The site considered here, on an integrase from Virgibacillus, posed a mixed chemical problem. Its helices and loops offered only a few hydrophobic side chains, scattered among charged and polar ones, so an antibody had to cover those patches without burying polar groups that lacked a partner. All structures and binding outcomes described here came from computer prediction, and none was measured in the laboratory.

Target sequence: MYIEKTKSKGVYYLYLRKYDGRIRYGTKKRTLYAFGRLEKARNNLIEWKNDISKLPEDLKKHGCTRDDLEKWISQTHSKPAGFQNNPLVHM

Starting antibody Fv: VH: EVQLVESGGGLIQPGGSLRLSCSASEFTVSDFYMTWVRQAPGKGLEWVSIILNTGITNYADSVKGRFSISRDDSRNTLYLQMNSLRAEDTAVYYCARLNLILTDDEDRWGLDIWGQGTMVTVSS VL: QSALTQPPSASGSPGQSVTISCTGTRSGSLDGYYVSWYQQHPGKAPKLIISEDDERPSGVPARFSGSKSGNRASLTVSGLQTEDEADYYCSSIDLVRILVVFGTGTKVTVL

Computed backbone of the complex, before any changes:
Amino acid sequence: MYIEKTKSKGVYYLYLRKYDGRIRYGTKKRTLYAFGRLEKARNNLIEWKNDISKLPEDLKKHGCTRDDLEKWISQTHSKPAGFQNNPLVHM
Amino acid sequence: EVQLVESGGGLIQPGGSLRLSCSASEFTVSDFYMTWVRQAPGKGLEWVSIILNTGITNYADSVKGRFSISRDDSRNTLYLQMNSLRAEDTAVYYCARLNLILTDDEDRWGLDIWGQGTMVTVSS
Amino acid sequence: QSALTQPPSASGSPGQSVTISCTGTRSGSLDGYYVSWYQQHPGKAPKLIISEDDERPSGVPARFSGSKSGNRASLTVSGLQTEDEADYYCSSIDLVRILVVFGTGTKVTVL
Repeated sequence: MYIEKTKSKGVYYLYLRKYDGRIRYGTKKRTLYAFGRLEKARNNLIEWKNDISKLPEDLKKHGCTRDDLEKWISQTHSKPAGFQNNPLVHM
Repeated sequence: EVQLVESGGGLIQPGGSLRLSCSASEFTVSDFYMTWVRQAPGKGLEWVSIILNTGITNYADSVKGRFSISRDDSRNTLYLQMNSLRAEDTAVYYCARLNLILTDDEDRWGLDIWGQGTMVTVSS
Repeated sequence: QSALTQPPSASGSPGQSVTISCTGTRSGSLDGYYVSWYQQHPGKAPKLIISEDDERPSGVPARFSGSKSGNRASLTVSGLQTEDEADYYCSSIDLVRILVVFGTGTKVTVL
């Protein structure tokens, strides 16, 4: 599972994604969690890292760990690689 | 205009206490991460403390246990309570806004608004 | 000691270029972190001049440019002018540890 930063109408959003196998014409992505706007997402990740009891059940059921939270927080520090307005899976 | 104004500096004896204030204009303090940064005479910048918009705080090791950052949302004001002051705490103290929002070219990642600073002198 | 090291001074004549380095130490690396640069004139507050390694905030002259590669960031001031004489600090933010780090500072002199 991986973090994906998506831009829509000038605003960045953060998602937890998983590759969910192949389809006939490309790769299927599955959204495991929607964090919301990037700033709110970053604040929530930091809060959950500092107090794991606040981690949402939807993230707990995917096996989210404190190490995952640290990795994801660090990934909000850099310019997004592979983020784009055009989806990669198009026919 | 968007600005920060520090106050509360002065001369204090070692072991004393001071509370610094930082008033914000034209933005809401609780929407941002806010920091205190100090600069001893003739020296470089040293980060002192941070408060996140969620209320989480952290401190430099040199001041941990002695300094406390807080804010009063109704007065749109940031505070630094400084206790057990030492000679090495002598510095100009700046408050600064930390902007972590990456949108259009108008918002930048960094300490984008600084006050003019307030001088704290710790001397016998 | 600071996690970010800068040369203590740099100088150039008007119209020349000056490049200032900022290098992570044993206590901290710049790799994977945004670097910001601040300009400070004597008696004044610092001013953000480069963010996100290489981005200029609105109102900062184009002669200021930044770059980063691995554990080393650089600020270049091209077409050096007398008003560029100031102290320059790099900075990084670690949101996992929730702390801010400043470099040791570089005094730029215009000859």

Residues are numbered sequentially along each chain, without a standard antibody scheme. Antibody residues are marked VH or VL, and unmarked residues belong to the integrase. The starting design served as the current lead until a variant surpassed it.

## Variant 1

VH isoleucine 101 to phenylalanine and VH glutamate 106 to tyrosine both fell in CDR-H3. The isoleucine had packed against Glu39, while the glutamate had no stable contact.

The pair was predicted to be tolerated, without benefit, and the current lead stayed. The phenylalanine still lay against Glu39, the tyrosine found no lasting partner, and VH Asp104 reached Gly10. Neither ring appeared to find new surface to cover.

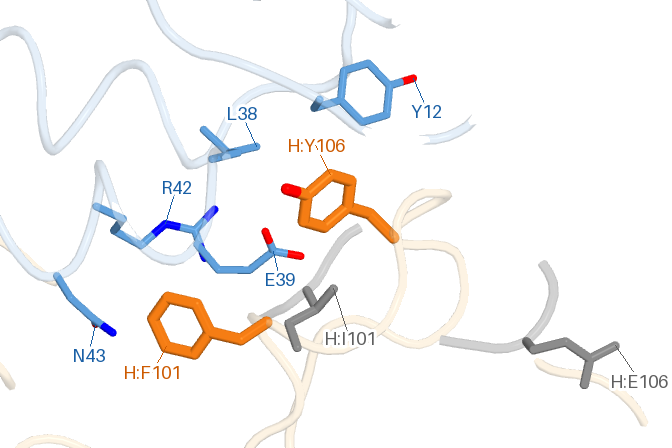
The VH Ile101Phe and Glu106Tyr replacements with Tyr12, Glu39, Arg42 and Asn43, showing old side chains in gray, new ones in orange and target residues in blue. Dashes in these pictures mark polar contacts in a single prediction; the text goes by what most predictions agree on, which may be fewer bonds.

## Variant 2

VH isoleucine 56 to alanine accompanied VL valine 96 to asparagine. The isoleucine, in CDR-H2, had grazed Ile46, Glu47 and Asn50. The valine, in CDR-L3, had packed against Glu70 and Ile73 and hydrogen-bonded to Lys49 through the backbone.

This variant underperformed in silico and yielded no reliable pose. A polar amide may have suited Ile73 poorly, though the alanine could also have contributed.

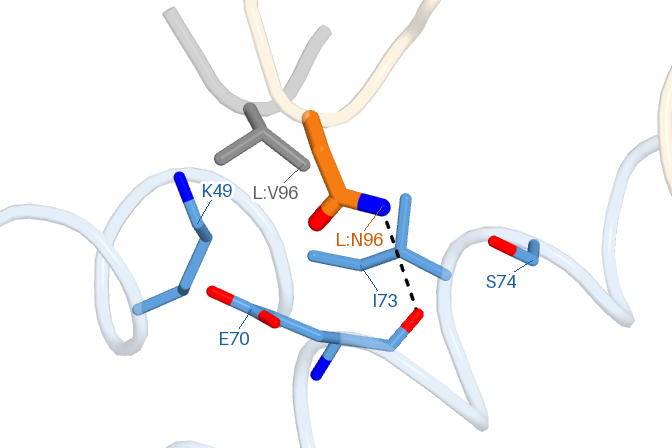
VL Val96Asn with Lys49, Glu70 and Ile73.

## Variant 3

VL tyrosine 34 to proline, in CDR-L1, was combined with VL valine 96 to isoleucine. The tyrosine had rested on the loop of His77, Ser78 and Lys79, and the valine on Glu70 and Ile73.

Together they were predicted to diminish binding, and the complex could not be modelled with confidence. Proline may have distorted CDR-L1, or isoleucine may have been too large for the valine's place.

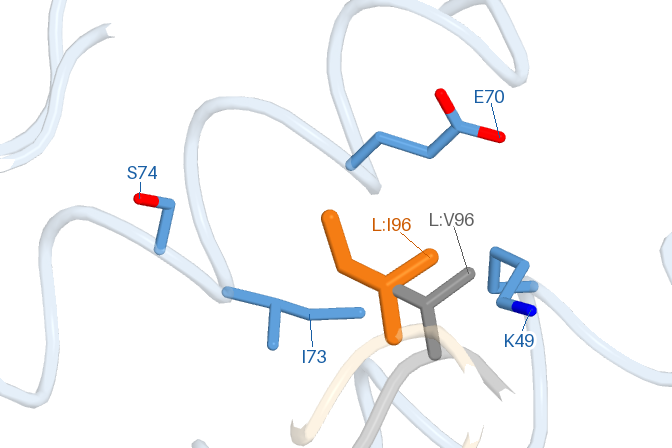
VL Val96Ile with Lys49, Glu70 and Ile73.

## Variant 4

The replacements were VH tyrosine 33 to arginine, in CDR-H1, and VL glutamate 55 to glutamine, in CDR-L2. Only the tyrosine had a steady contact, a hydrogen bond to Asn43.

The combination was predicted to be damaging. No dependable pose emerged, but both changes made the antibody more positive, perhaps a poor match for a site bearing arginine and lysines.

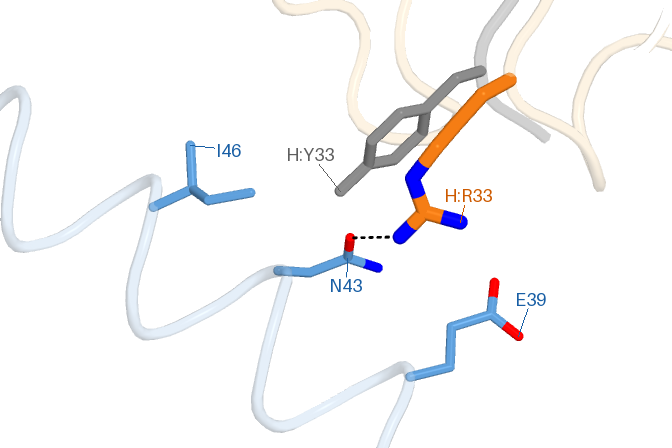
VH Tyr33Arg with Glu39, Asn43 and Ile46.

## Variant 5

CDR-H3 received VH arginine 108 to isoleucine, tryptophan 109 to isoleucine and leucine 111 to isoleucine. Of these, only the tryptophan had consistently touched the target, at Arg42 and His77.

The trio was predicted to destabilize the complex and left its geometry uncertain. Three added beta-branched residues might have reshaped the loop.

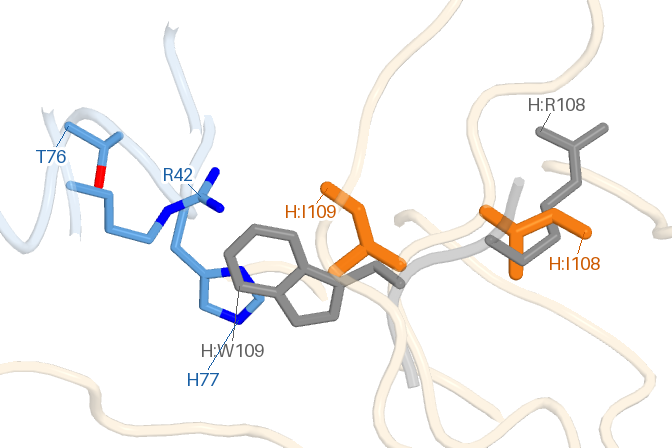
VH Trp109Ile and Arg108Ile with Arg42, Thr76 and His77.

## Variant 6

VL leucine 95 to asparagine was tested alone. This CDR-L3 leucine had packed against Arg42 and His77, with a backbone hydrogen bond to the latter.

The replacement was predicted to diminish binding, and no trustworthy pose was found. Because asparagine is similar in size but polar, the position probably needed hydrophobic character.

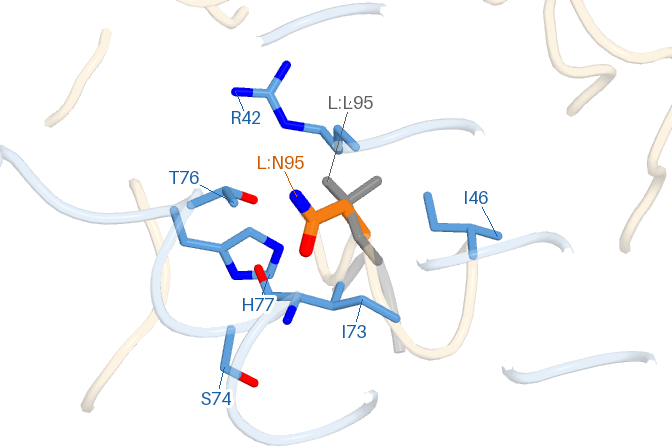
VL Leu95Asn, laid onto the earlier design's pose, with Arg42, Ile73 and His77.

## Variant 7

VH leucine 100 to tyrosine altered a CDR-H3 residue that had a backbone hydrogen bond to Arg42.

The variant underperformed in silico, without a convincing pose. Tyrosine has the same backbone groups, so its bulkier side chain may have kept the loop from seating.

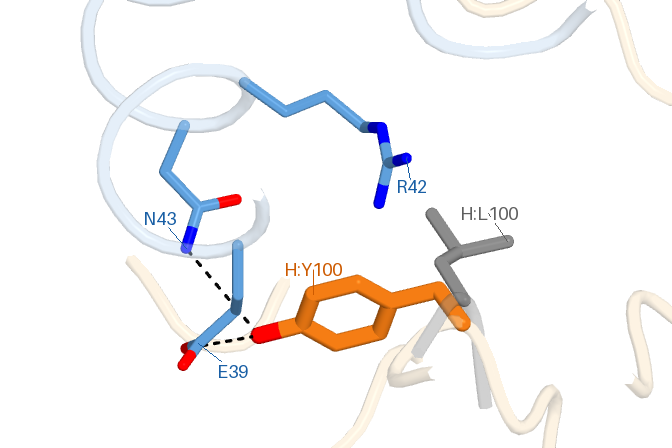
VH Leu100Tyr with Glu39, Arg42 and Asn43.

## Variant 8

VH asparagine 53 to threonine, in CDR-H2, came with VL tyrosine 34 to leucine. The asparagine had hydrogen-bonded to Asn43, and the tyrosine had covered His77, Ser78 and Lys79.

The pair was predicted to boost binding, and both were carried forward in the new lead. The pose shifted, with threonine keeping the Asn43 bond and leucine packing on His77 and Lys79. Smaller side chains may have allowed a better fit, though neither could be credited alone.

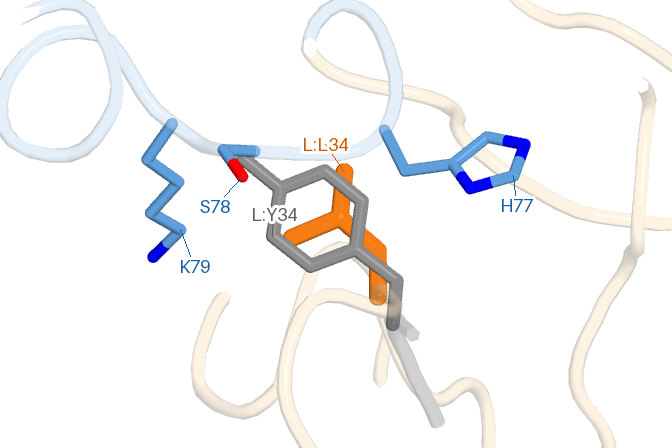
VL Tyr34Leu with His77, Ser78 and Lys79.

## Variant 9

This variant joined VH isoleucine 56 to leucine, VH leucine 102 to glycine and VL tyrosine 33 to valine. The isoleucine had packed against Glu47, and the CDR-L1 tyrosine against His77. The CDR-H3 leucine had only brushed Tyr12, Leu38, Arg42, Thr76 and Ser78.

It outperformed the current lead in silico by a wide margin, and all three replacements were kept. The new residues themselves made little or no contact, but the pose moved. VH Leu100 now packed on Arg42 and His77, and VH Ile101 took over its backbone bond to Arg42. VH Tyr33 lost packing on Asn43, and VH Asp104 left Lys7. Glycine's small size and flexibility may have let CDR-H3 settle, although its effect was not isolated.

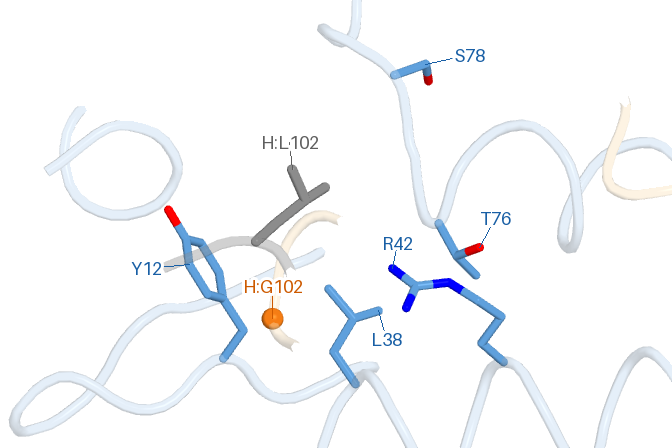
VH Leu102Gly with Tyr12, Leu38, Arg42, Thr76 and Ser78.

## Variant 10

VH aspartate 31 to tyrosine, in CDR-H1, was paired with VL leucine 95 to phenylalanine. The aspartate had grazed Glu39, and the leucine now made only light contacts, including Arg42, Ile73 and His77.

The changes were predicted to be severely damaging. The tyrosine had no stable partner, the phenylalanine packed on His77, and VL Glu55 gained a salt bridge to Lys79. However, VH Ile101 lost its backbone bond to His77, suggesting that the phenylalanine may have crowded CDR-H3.

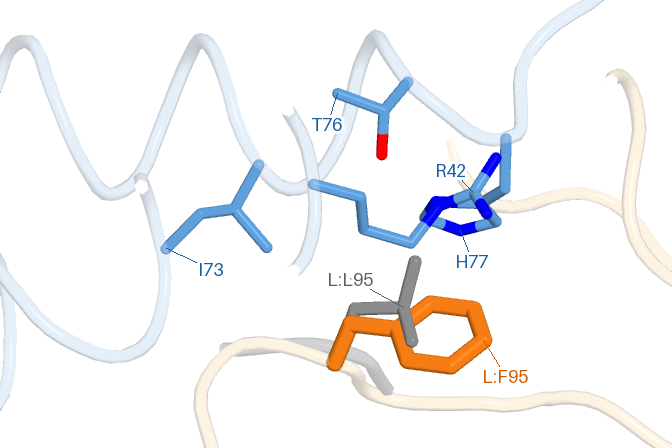
VL Leu95Phe with Arg42, Ile73, Thr76 and His77.

## Variant 11

VH tryptophan 109 to proline changed a CDR-H3 residue that packed against His77.

This replacement was predicted to stabilize the complex, and the variant became the current lead. Proline kept the His77 contact, while VH Asp105 gained packing on Tyr12. A large aromatic ring was evidently dispensable here. Since isoleucine had been part of an unfavorable combination, proline's restraint on the backbone may have mattered more than its size.

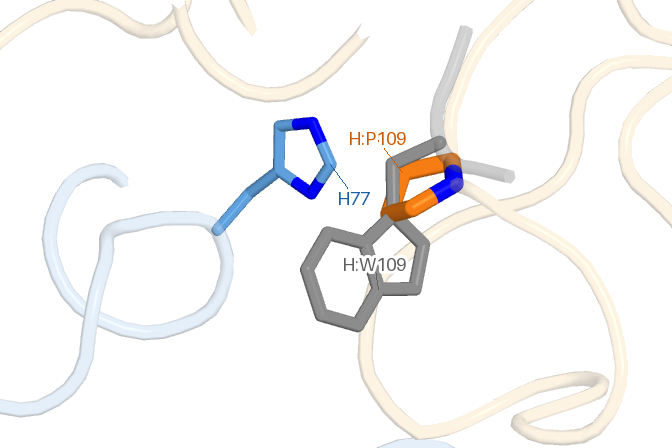
VH Trp109Pro with His77.

## Variant 12

VH asparagine 99 to tyrosine and VH isoleucine 101 to asparagine were made together in CDR-H3. The original asparagine had skimmed His77. The isoleucine by now packed on Tyr12, His77 and Ser78, with backbone bonds to Arg42 and His77.

Predicted binding was sharply diminished. The tyrosine made no lasting contact, the new asparagine merely brushed Glu39, and VH Asp105 left Tyr12. The loop had probably lost a hydrophobic anchor, and its backbone bonds with it.

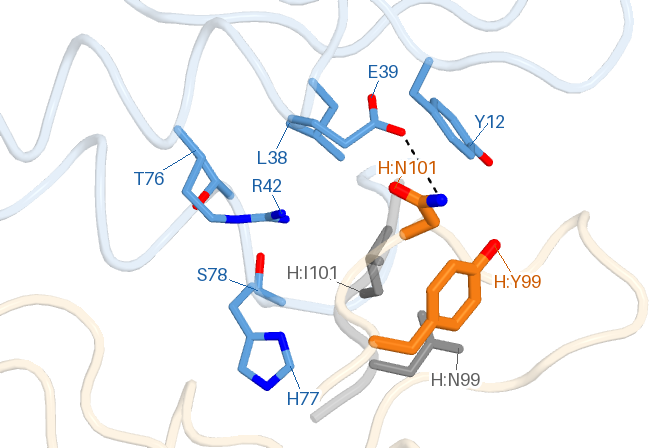
VH Ile101Asn and Asn99Tyr with Tyr12, Glu39, Arg42, His77 and Ser78.

## Variant 13

The replacements were VH tyrosine 33 to lysine, glycine 102 to tyrosine and proline 109 to asparagine. The tyrosine had bonded to Asn43, the glycine had grazed Tyr12, Leu38 and Glu39, and the proline had rested on His77.

This variant greatly underperformed in silico and gave no credible pose. Losing the Asn43 partner, adding bulk or loosening CDR-H3 could each have been responsible.

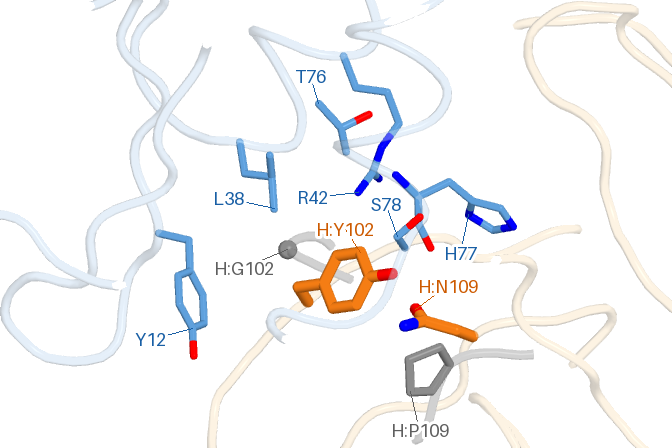
VH Gly102Tyr and Pro109Asn with Tyr12, Leu38, Arg42 and His77.

## Variant 14

VH tyrosine 33 to histidine and threonine 53 to serine changed two hydrogen-bond partners of Asn43. They came with VH isoleucine 101 to glutamate, at the residue lying against Tyr12, His77 and Ser78.

The set was predicted to destabilize the complex strongly. Serine kept its bond, but histidine hardly reached Asn43. Glutamate packed on Glu39 and formed a salt bridge with Arg42, and VL Asp53 met Lys79. Meanwhile VH Leu100 and VH Pro109 left His77, and VH Asp105 left Tyr12. The new ion pair apparently could not repay so much lost packing.

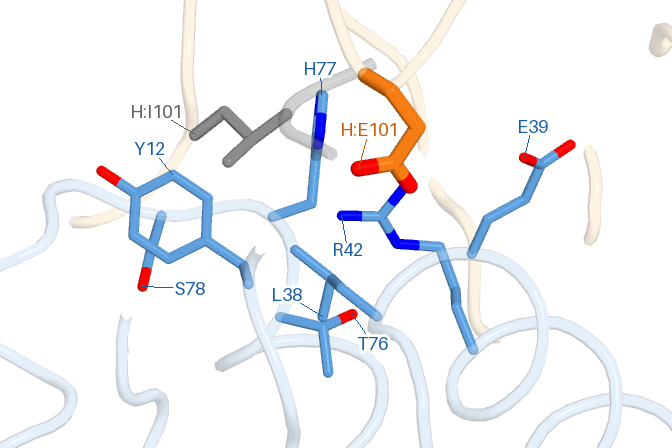
VH Ile101Glu with Tyr12, Glu39, Arg42, His77 and Ser78.

## Variant 15

VH leucine 52 to tryptophan, in CDR-H2, replaced a side chain that packed against Ile46.

On its own, this was predicted to be highly damaging. Tryptophan still touched Ile46, but the pose shifted, suggesting that the indole was too large for this hydrophobic contact.

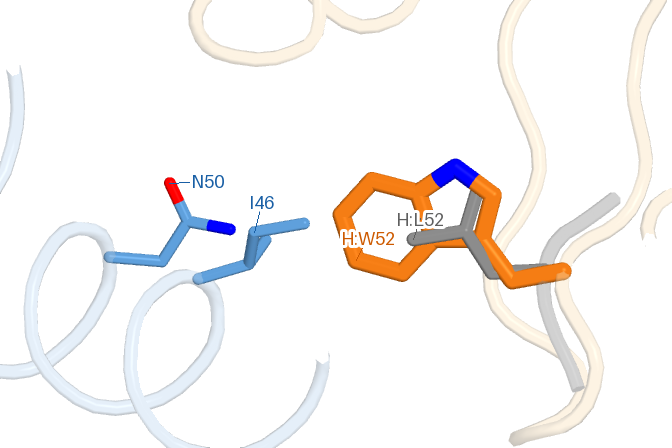
VH Leu52Trp with Ile46 and Asn50.

## Variant 16

VH glycine 102 to isoleucine accompanied VL glutamate 52 to glutamine. The glycine had lightly touched Tyr12, Leu38 and Glu39, and the CDR-L2 glutamate had a backbone hydrogen bond with Lys79.

The variant fell far short of the current lead in silico. In a shifted pose, glutamine only grazed Lys79, and the new isoleucine packed on Tyr12. VH Ile101 moved from Tyr12 to Glu39 and lost both backbone bonds, so the added side chain seemed to have displaced its neighbor.

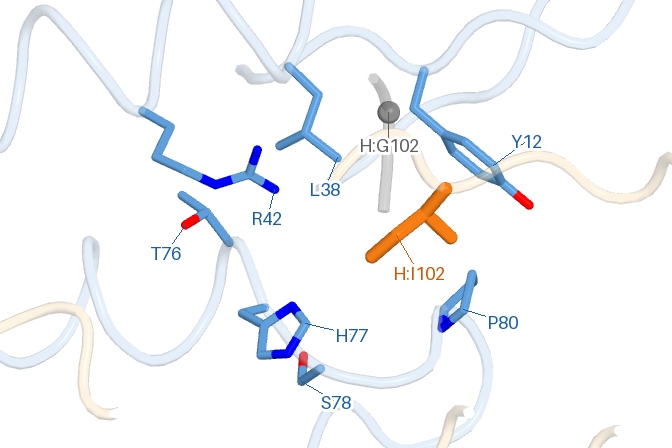
VH Gly102Ile with Tyr12, Leu38, Arg42 and His77.

## Variant 17

VH glycine 102 to leucine and VL leucine 34 to tyrosine restored two starting residues. The glycine had skimmed Tyr12, Leu38 and Glu39, while the VL leucine had packed on His77, Ser78 and Lys79.

The pair was predicted to diminish binding, despite adding contacts. Leucine packed on Tyr12 and Leu38 and made a backbone bond to Glu39. Tyrosine kept the loop packing and hydrogen-bonded to the backbone of Ser78 and Lys79. Yet VH Ile101 again traded Tyr12 for Glu39 and lost both backbone bonds, with the Arg42 bond returning to VH Leu100. Its placement probably mattered more than the added contacts.

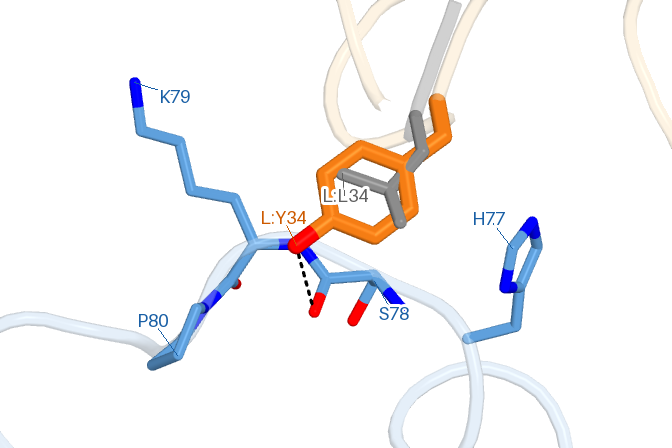
VL Leu34Tyr with His77, Ser78, Lys79 and Pro80.

## The resulting design

Variant 11 was the best overall, far outperforming the starting design in silico, with a confidently modelled interface. It carried VH Thr53, Leu56, Gly102 and Pro109, and VL Val33 and Leu34.

Final sequence: VH: EVQLVESGGGLIQPGGSLRLSCSASEFTVSDFYMTWVRQAPGKGLEWVSIILTTGLTNYADSVKGRFSISRDDSRNTLYLQMNSLRAEDTAVYYCARLNLIGTDDEDRPGLDIWGQGTMVTVSS VL: QSALTQPPSASGSPGQSVTISCTGTRSGSLDGVLVSWYQQHPGKAPKLIISEDDERPSGVPARFSGSKSGNRASLTVSGLQTEDEADYYCSSIDLVRILVVFGTGTKVTVL

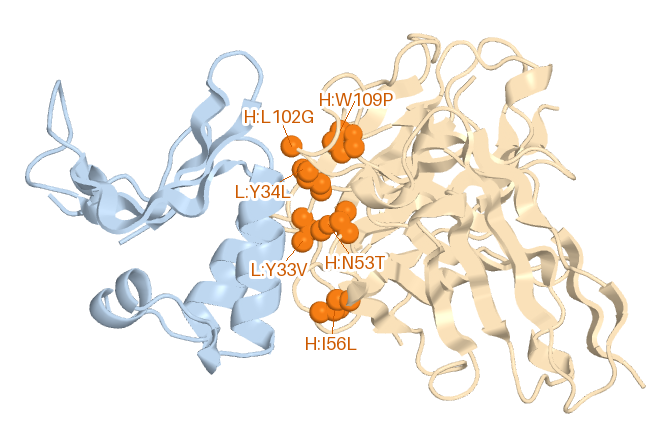
The whole final complex, with the target in pale blue, the antibody in pale orange and side chains that differ from the start as orange spheres.

## What the site asked for

The predictions favored compact hydrophobic side chains around His77, supplied by VH Leu100, Ile101 and Pro109 and VL Leu34 and Leu95. VH Ile101 appeared central, reaching Tyr12 while holding backbone bonds to Arg42 and His77, and it sat best beside a glycine at VH 102.

Elsewhere, the favored design placed neutral hydrogen-bonding groups, VH Tyr33 and Thr53, at Asn43, and modest aliphatic groups, VH Leu52 and VL Val96, at Ile46 and Ile73. The acidic VL Glu52 and Asp54 engaged Lys79, the latter through a salt bridge.

Single replacements argued against large aromatics at VH 52 and 100 and a polar amide at VL 95. Combined replacements suggested, less firmly, avoiding bulk at VH 102 and VL 95, polar residues at VH 101 and basic residues at VH 33. Extra salt bridges and hydrogen bonds brought no predicted gain when they came at the cost of how CDR-H3 was seated.